Target, core-binding (CB) domain-containing protein: MTNQKMAYAFEEAAEQCGYSIRTLKQHVADGNLAARYANTKGVIRREDLAEWLDSLPAESPEKYTPATITRDVG
Starting antibody Fv, HC then LC: VH: QVQLVESGPALVKPTQTLTLTCSFSGFSLSESGTRISWIRQPPGKALEWLALILRSDLKQYSSSLKTRLTISKDTSKSQVVLTMTNMDPVDTATYYCARISKLSSEGVWGFDLWGRGTLVTVSS VL: QPVLTQPPSASGTPGQRVTISCSGSSSNIGGFYVSWYQQVPGTAPKLLIYGNNERPSGVPDRFSGSKSATSASLAISGLQSEDEADYYCAARDVRRIYQNVFGGGTKLTVL

The predicted pose of the binder on its target:
């Protein structure tokens, strides 16, 4: 093994990329981020995390958030 | 040397399942950032994106067609396969296999290599 | 409905400058680079512009692109008869970060 890990647990991936575990899990569920499972715990390969980061929008999510903040809460 | 070739052409009856194979050479899906996508074009009409697959086996499908589409890869054969169920005459089109590559370090992507296309005709 | 919108047709005479617009939304063009594809009738599309305004090797400098807010534009200066083709814009979408959405295409006629 080198000094860089080949794969990260979700907690480690969050530390590496600056996003929350919740955000990463949502992107896995949405089919945007690949996770691998040898058991019930998922890992994210370093290369897949990097490709995901490269593929994110270049501008703030405020421009892309639809009216979901005003969606039915009642 | 670097190319994609779609199987076919094909003549399919309504309700049958279409299977298309994209055979590629001169590059590998294990290369970082490389993706294979299917796009179709009905005669005289616009391009319609269908599906893509990444080296990680991550897959994305057209929202309107996702219940009918399956994409898979066979890395050992350098092939990507698209299956489309319940074919209908409106699905008559030229189907293209295309490569999506990272074209700059700033995360710029594009379809930089296209196959010649294959005609799929759906008629009774 | 947030498909990229292009005029269905455009025309010009040799030597003129023609522009083709591409209108999108904050979920696609607003956050992602735009690419353009040229499709000569009877052939597969080919990459013409990427990164909003960059040309692949072999594409003449009379083809240029630009992006402002949620819209993009392809410009062709010094129009030539071989430029007669269909032109498509494309961009990714924030909801599915790998999916490309295509515009409806613009048929360019050189008079």
């Amino acid at each position: 093994m080198t000094n860089q890990k080949m794969a990260y647990a979700f907690e480690e991936a969050a530390e590496q990329c600056g996003y929350s575990i919740r955000t990463l899990k949502q992107h896995v569920a949405d089919g945007n981020l690949a996770a691998r499972y040898a058991n019930t715990k998922g890992v994210i390969r370093r290369e897949d995390l990097a490709e995901w980061l490269d593929s994110l929008p270049a501008e703030s999510p405020e421009k892309y958030t639809p009216a979901t903040i005003t969606r039915d809460v009642g | 040397q670097v190319q994609l070739v779609e199987s076919g052409p094909a003549l399919v009856k309504p309700t049958q399942t279409l299977t298309l194979t994209c055979s590629f050479s001169g590059f590998s899906l294990s290369e970082s950032g490389t993706r294979i996508s299917w796009i179709r074009q009905p005669p005289g009409k616009a391009l319609e994106w269908l599906a893509l697959i990444l080296r990680s086996d991550l897959k994305q499908y057209s929202s309107s067609l996702k219940t009918r589409l399956t994409i898979s890869k066979d890395t050992s054969k350098s092939q990507v396969v698209l299956t489309m169920t319940n074919m209908d005459p409106v699905d008559t089109a030229t189907y293209y296999c295309a490569r999506i590559s990272k074209l700059s370090s700033e995360g710029v992507w594009g379809f930089d290599l296209w196959g010649r296309g294959t005609l799929v005709t759906v008629s009774s | 409905q947030p498909v990229l919108t292009q005029p269905p047709s455009a025309s010009g005479t040799p030597g003129q400058r023609v522009t083709i617009s591409c209108s999108g939304s904050s979920s696609n063009i607003g956050g992602f680079y735009v690419s353009w594809y040229q499709q000569v009738p009877g052939t597969a599309p080919k990459l013409l512009i990427y990164g909003n305004n960059e040309r692949p090797s072999g594409v003449p400098d009379r083809f240029s692109g630009s992006k402002s807010a949620t819209s993009a534009s392809l410009a062709i200066s010094g129009l030539q008869s071989e430029d007669e083709a269909d032109y498509y814009c494309a961009a990714r979408d924030v909801r599915r970060i790998y999916q490309n959405v295509f515009g409806g295409g613009t048929k360019l006629t050189v008079l």

The site on the target combines an acidic helical face (Glu47, Asp48, Glu51, Asp54) with the loops around it: Gly31 to Ala34 on one side, Leu56 to Tyr64 on the other, and Asp72 to Gly74 near the C-terminus. In the starting model, HC Arg35, Arg55 and Lys102 paired with the acids, HC Leu58 sat against Gly31 to Ala34, and the LC covered Asn32, Ser55 and Pro57. Every structure and every outcome below comes from computational prediction; nothing was measured in an assay. Binder residues carry an HC or LC tag and are numbered straight along each chain, not by an antibody scheme. "The template" is the running best, and each variant was built on it.

### HC Leu54Ile with LC Arg96Leu

Predicted binding deteriorated versus the template with HC Leu54Ile and LC Arg96Leu, so neither edit was kept. HC Leu54, in CDR-H2, had only grazed target Glu51, and LC Arg96, in CDR-L3, had only grazed Asn32. The variant gave no reliable model of the complex, so there were no new contacts to compare and the contacts can't explain the drop.

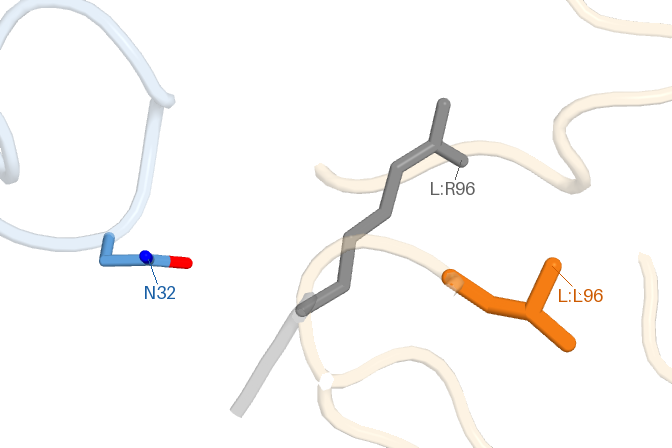
LC Arg96Leu near target Asn32, laid onto the earlier design's pose, with the old side chain gray, the new one orange and the target blue. Only one of the repeated predictions is pictured each time, with dashes for its possible hydrogen bonds; some don't hold up in repeat predictions, and the text doesn't count them.

### HC Trp109Tyr with LC Gly31Ala, Phe32Tyr and Gln99Ala

This four-edit variant, HC Trp109Tyr with LC Gly31Ala, Phe32Tyr and Gln99Ala, was predicted to outperform the template, and all four edits were carried forward. In CDR-L1, LC Phe32 had rested on target Pro57; Tyr32 kept that contact, added Leu56, and hydrogen-bonded to the backbone of Ser55. Next to it, LC Ala31 swapped a backbone-to-backbone hydrogen bond with Ala58 for contact with Pro57. In CDR-H3, HC Trp109 had lightly touched Asp54 and Ser55, while Tyr109 hydrogen-bonded to Asp54. LC residue 99 had no steady target contact before or after. A plausible reason for the gain is that tyrosine's hydroxyl adds polar contacts while its ring stays aromatic, but the edits came together and no single one can take the credit.

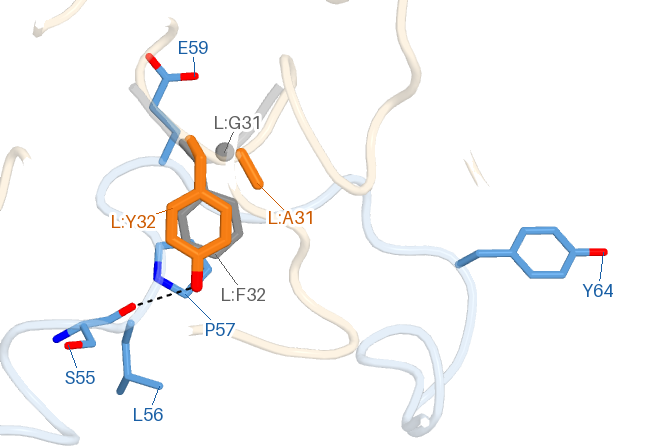
LC Phe32Tyr and Gly31Ala, with target Ser55, Leu56, Pro57, Glu59 and Tyr64.

### HC Ser104Thr

The HC Ser104Thr variant showed essentially unchanged predicted binding to the target, and the template stayed as it was. This CDR-H3 residue had no steady target contact as serine and none as threonine. With the two side chains both small and hydroxylated, a neutral result is probably what you'd expect.

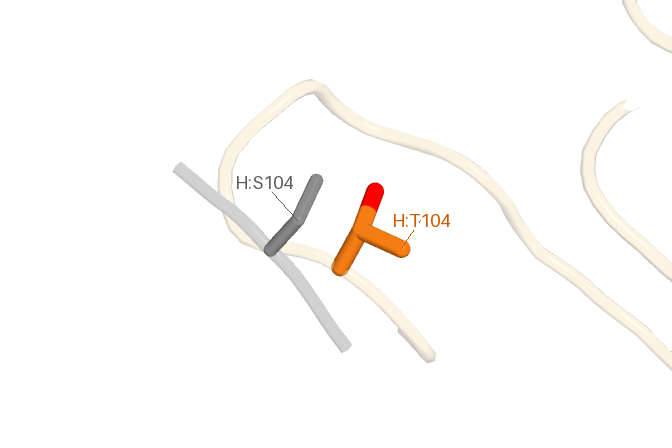
HC Ser104Thr, with no target residue close enough to be drawn.

### LC Tyr98His

Against the target, the LC Tyr98His variant was predicted to perform better than the template, and histidine was carried forward. LC Tyr98, in CDR-L3, had hydrogen-bonded to the backbone of target Asn32 and lain against Asn32 and Ser55. His98 kept both interactions with Asn32 and turned the Ser55 contact into a hydrogen bond. HC Tyr109 lost its hydrogen bond to Asp54 in this model, without cancelling the gain. The likely reason is that histidine, a smaller and more polar ring, suits this polar spot better than tyrosine.

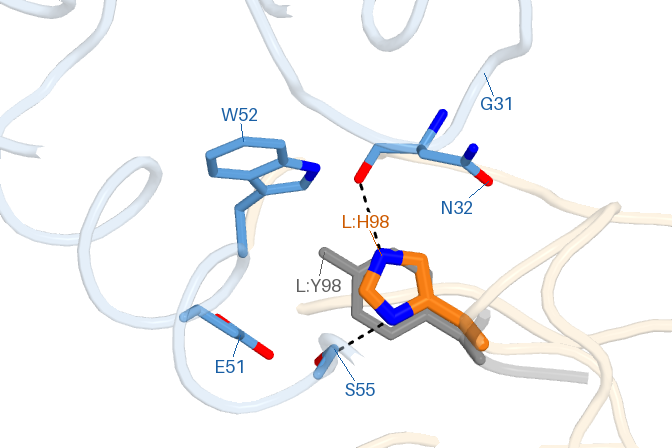
LC Tyr98His, with target Gly31, Asn32, Glu51, Trp52 and Ser55.

### HC Arg55Lys with LC His98Arg

Predicted binding fell sharply versus the template with HC Arg55Lys and LC His98Arg, and both were dropped. In CDR-H2, HC Arg55 had formed a salt bridge with target Glu51; Lys55 paired with Glu47 instead and sat close to the like-charged Arg45. LC Arg98 still hydrogen-bonded to Ser55 but lost both interactions with Asn32, and two neighbors, LC Arg92 and Ile97, each lost a hydrogen bond. The loss of polar contacts around Asn32 may account for much of the drop, though the pair doesn't show which edit did more harm.

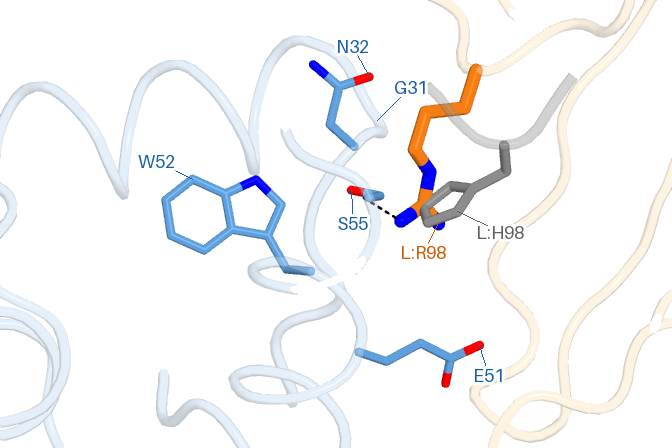
LC His98Arg, with target Gly31, Asn32, Glu51, Trp52 and Ser55.

### LC Val94Leu

The LC Val94Leu variant was predicted to underperform the template, so valine stayed. LC Val94, in CDR-L3, had rested against target Tyr64. Leu94 moved to Pro57 and Pro61 and gave up Tyr64, even as HC Tyr109 regained its hydrogen bond to Asp54. My inference is that the larger side chain fits this small nonpolar patch less well, since simply touching two prolines didn't compensate.

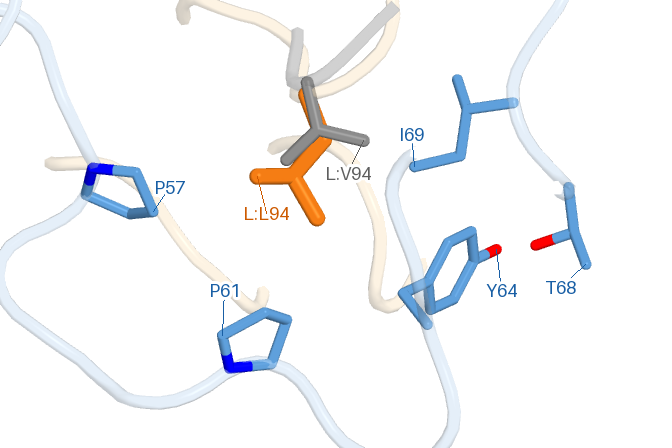
LC Val94Leu, with target Pro57, Pro61, Tyr64, Thr68 and Ile69.

### HC Ser104Thr with LC Asn100Thr

The variant with HC Ser104Thr and LC Asn100Thr showed improved predicted binding to the target, and both edits were carried forward. Neither position, one in CDR-H3 and one in CDR-L3, had a steady target contact before or after, so the contacts don't explain the gain. HC Ser104Thr had been neutral alone on an earlier template, which points toward LC Asn100Thr, but it was never tested by itself.

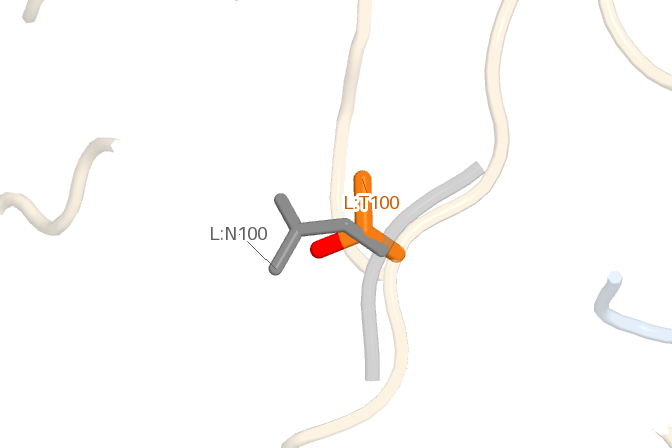
LC Asn100Thr, with no target residue close enough to be drawn.

### HC Arg35Tyr with LC Ile97Pro

Against the target, the HC Arg35Tyr and LC Ile97Pro variant was predicted to perform far worse than the template, which stayed unchanged. HC Arg35, in CDR-H1, had formed a salt bridge with target Glu51 and a hydrogen bond to Ser55; Tyr35 only brushed Glu51. LC Pro97 still sat against Asn32 and Ser55 but lost the backbone hydrogen bond to Asn32. New contacts from HC Gly33 to Glu51 and from HC Tyr109 to Asp54 didn't rescue it. Losing a positive charge opposite an acid probably hurt, although the proline may have contributed too.

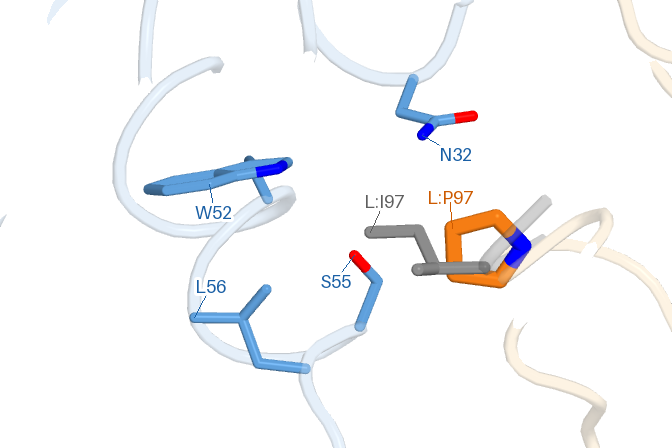
LC Ile97Pro, with target Asn32, Trp52, Ser55 and Leu56.

### LC Ser26His with LC Thr100Leu

Predicted binding deteriorated versus the template with LC Ser26His and LC Thr100Leu, and neither was kept. In CDR-L1, LC Ser26 had sat against target Glu62, while His26 hydrogen-bonded to that residue's backbone. Residue 100 still had no steady contact. Elsewhere, LC Tyr33 lost Ala58 and LC Val94 lost Pro57. The bulkier side chains may have disturbed the light-chain loops, but the contacts don't say which edit was responsible.

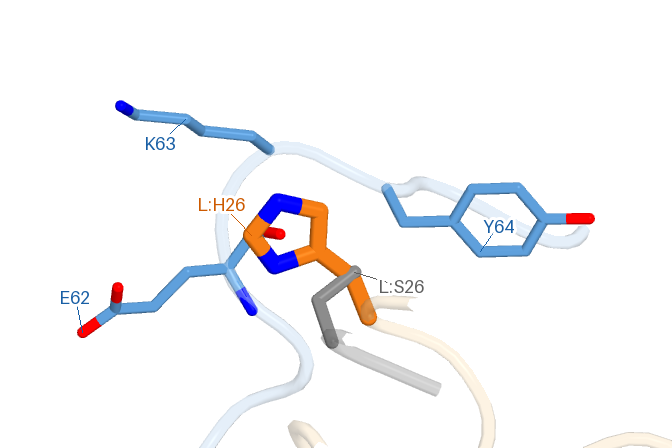
LC Ser26His, with target Glu62, Lys63 and Tyr64.

### LC Arg95Lys with LC Ile97Pro

The LC Arg95Lys and Ile97Pro variant was predicted to underperform the template, so both were dropped. LC Arg95 had lightly touched target Asn32, Thr70, Asp72 and Val73; Lys95 reached only Asn32. Pro97 again lacked Ile97's backbone hydrogen bond to Asn32. The binder also shifted on the target, and HC Arg35 lost its hydrogen bond to Ser55. The missing backbone bond is a reasonable suspect, but the shift blurs the picture.

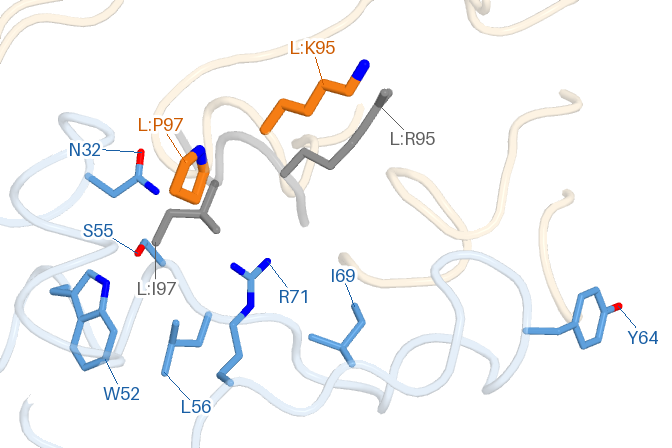
LC Ile97Pro and Arg95Lys, with target Asn32, Trp52, Ser55, Leu56, Tyr64, Ile69 and Arg71.

### HC Gly33His with LC Val94His, Ile97Phe and Thr100Ile

The variant combining HC Gly33His with LC Val94His, Ile97Phe and Thr100Ile showed strongly reduced predicted binding to the target, and none was kept. LC Phe97 touched more of the target than Ile97 had, reaching His27, Trp52 and Leu56, but lost the backbone hydrogen bond to Asn32. LC His94 kept only Pro61 of Val94's three partners (Pro57, Pro61 and Tyr64). HC Gly33's slight contact with Glu51 disappeared, and LC residue 100 stayed out of contact. The whole binder shifted, costing HC Gln60 its hydrogen bonds to Gly31 and Asn32. Added bulk may have forced that shift, though four edits can't be untangled.

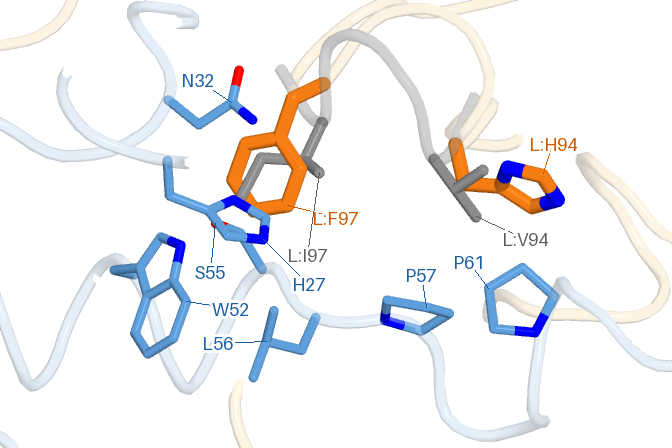
LC Ile97Phe and Val94His, with target His27, Asn32, Trp52, Ser55, Leu56, Pro57 and Pro61.

### HC Ser56Val

Against the target, the HC Ser56Val variant was predicted to perform far worse than the template, and serine stayed. HC Ser56, in CDR-H2, had made a backbone hydrogen bond to target Arg36. Val56 lost it and lay against Asp48 instead, while neighboring HC Arg55 lost contact with Glu47 and HC Leu58 lost Leu33. A nonpolar side chain beside a charged aspartate is a poor match, which probably contributed.

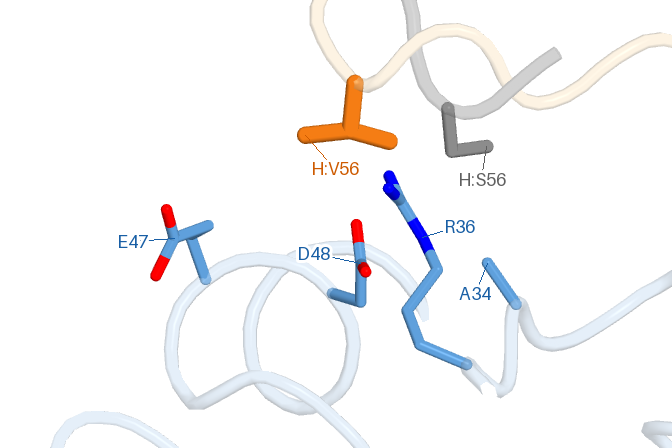
HC Ser56Val, with target Ala34, Arg36, Glu47 and Asp48.

### HC Tyr109Leu

Predicted binding deteriorated versus the template with HC Tyr109Leu, and tyrosine was retained. HC Tyr109 had made light contact with target Glu51, Asp54 and Ser55; Leu109 made no steady contact, and HC Lys102 lost some of its contact with Asp54. Leucine has no polar group to offer this acidic patch, which is the likeliest reason.

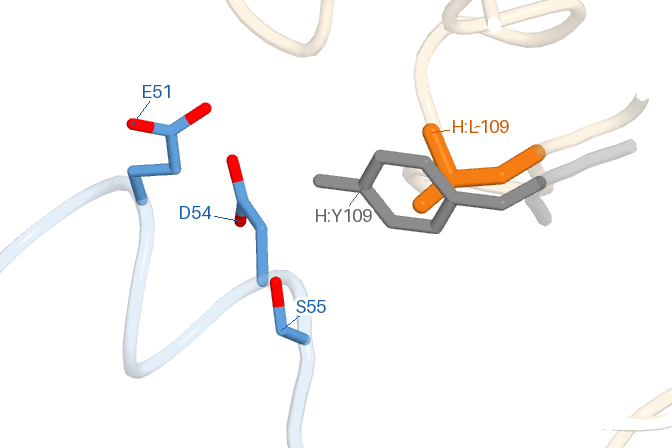
HC Tyr109Leu, with target Glu51, Asp54 and Ser55.

### LC Tyr32Glu

The LC Tyr32Glu variant was predicted to underperform the template, so the edit was dropped. LC Tyr32 had hydrogen-bonded to the backbone of target Ser55 and covered Leu56 and Pro57; Glu32 kept only Pro57. New contacts elsewhere, including a hydrogen bond from HC Tyr109 to Ser55, didn't make up for that. A charged, non-aromatic side chain is probably a poor substitute against a partly nonpolar surface.

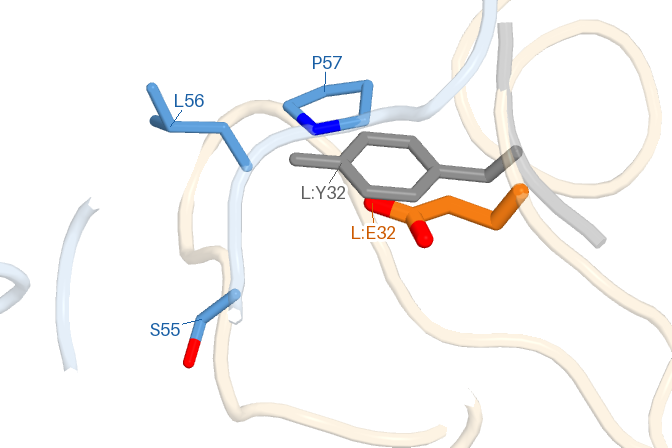
LC Tyr32Glu, with target Ser55, Leu56 and Pro57.

### HC Leu58Ile with LC Gly30Leu, Asp93Ser and Arg95Gln

The variant with HC Leu58Ile and LC Gly30Leu, Asp93Ser and Arg95Gln showed essentially unchanged predicted binding to the target, and the template stood. HC Ile58 touched the same four target residues as Leu58: Gly31, Asn32, Leu33 and Ala34. LC Leu30 and Ser93 added only slight contacts, and LC Gln95 gained a backbone hydrogen bond to Asn32. Leucine and isoleucine are similar in size and greasiness, which fits the preserved contacts.

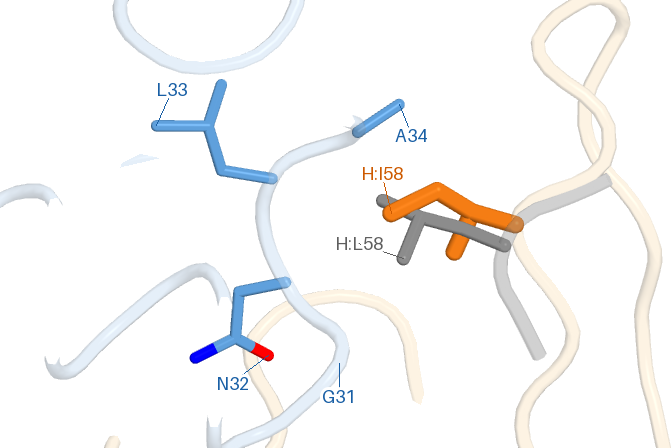
HC Leu58Ile, with target Gly31, Asn32, Leu33 and Ala34.

### HC Leu58Phe with LC Val101Ile

Against the target, the HC Leu58Phe and LC Val101Ile variant was predicted to perform far worse than the template, and both edits were rejected. HC Phe58 kept Asn32, Leu33 and Ala34 but lost Gly31, and LC Ile101 lost Val101's faint touch on Val73. The binder shifted, breaking HC Arg35's salt bridge with Glu51 and HC Ser56's backbone hydrogen bond to Arg36. Phenylalanine may simply be too large for this spot, though the second edit leaves some doubt.

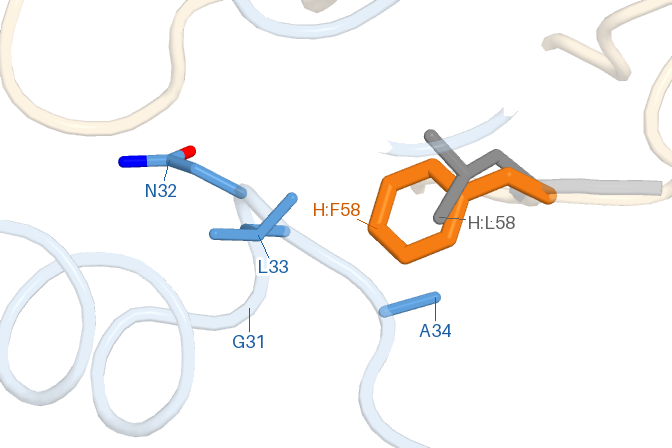
HC Leu58Phe, with the old binder laid onto the new pose and target Gly31, Asn32, Leu33 and Ala34.

### HC Arg55Lys with LC Arg95Lys, Arg96Lys and Thr100Ile

Predicted binding deteriorated versus the template with HC Arg55Lys and LC Arg95Lys, Arg96Lys and Thr100Ile, and none was kept. HC Arg55 had formed a salt bridge with target Glu51 and lain against Glu47; Lys55 held neither. LC Arg96 had hydrogen-bonded to the backbone of Val73, and Lys96 only grazed Asn32. LC Lys95 made slight contacts, residue 100 made none, and the binder shifted. Lysine keeps the charge but not arginine's broader hydrogen-bonding group, a possible reason for the loss.

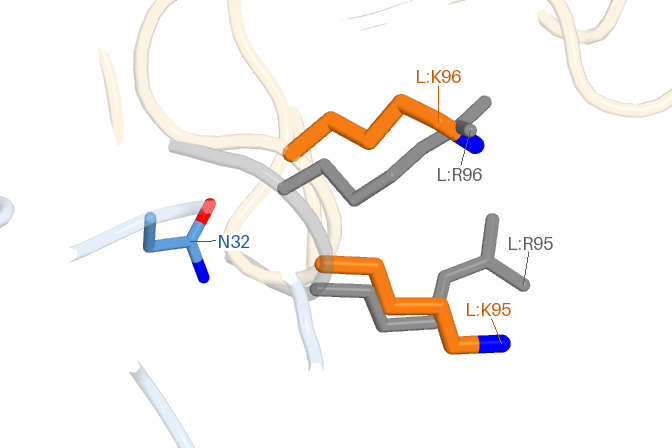
LC Arg95Lys and Arg96Lys near target Asn32, with the old binder laid onto the new pose.

### Where it ended up

The overall best was the variant with HC Ser104Thr and LC Asn100Thr, which also carried HC Trp109Tyr and LC Gly31Ala, Phe32Tyr, Gln99Ala and Tyr98His. It was predicted to be far better than the start, with moderate confidence in the modelled interface.

Final design, HC then LC: VH: QVQLVESGPALVKPTQTLTLTCSFSGFSLSESGTRISWIRQPPGKALEWLALILRSDLKQYSSSLKTRLTISKDTSKSQVVLTMTNMDPVDTATYYCARISKLTSEGVYGFDLWGRGTLVTVSS VL: QPVLTQPPSASGTPGQRVTISCSGSSSNIGAYYVSWYQQVPGTAPKLLIYGNNERPSGVPDRFSGSKSATSASLAISGLQSEDEADYYCAARDVRRIHATVFGGGTKLTVL

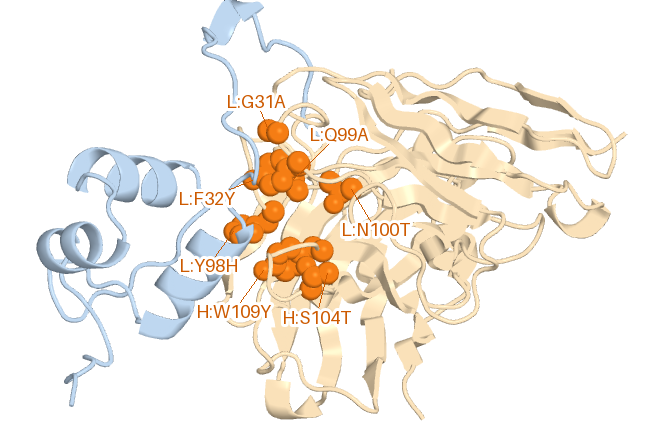
The whole final complex, target pale blue and binder pale orange, with side chains that differ from the start as orange spheres.

### What this target wants from a binder

The predictions favor positive charge facing the acidic helix, with arginine at HC 35 and 55. Lysine at 55 appeared only in losing combinations, as did tyrosine at 35. HC 56 favors serine, and valine alone was costly there. HC 58 wants a mid-sized greasy side chain: isoleucine was tolerated, while phenylalanine came with a large loss. HC 109 favors tyrosine over leucine.

On the light chain, tyrosine at 32 suits the Ser55 to Pro57 stretch, and glutamate doesn't. Histidine at 98 beat tyrosine on its own, with Asn32 as its main partner. Valine at 94 was preferred to leucine. Keep isoleucine at 97, since proline and phenylalanine both lost the backbone hydrogen bond to Asn32, though always alongside other edits. Threonine at 100 looks favorable for reasons the contacts don't show, and leucine and isoleucine there appeared only in losing combinations. Above all, be wary of edits that add contacts but cost the polar anchors at Asn32, Arg36, Glu51 or Ser55: in these predictions, extra contacts rarely paid for a lost anchor.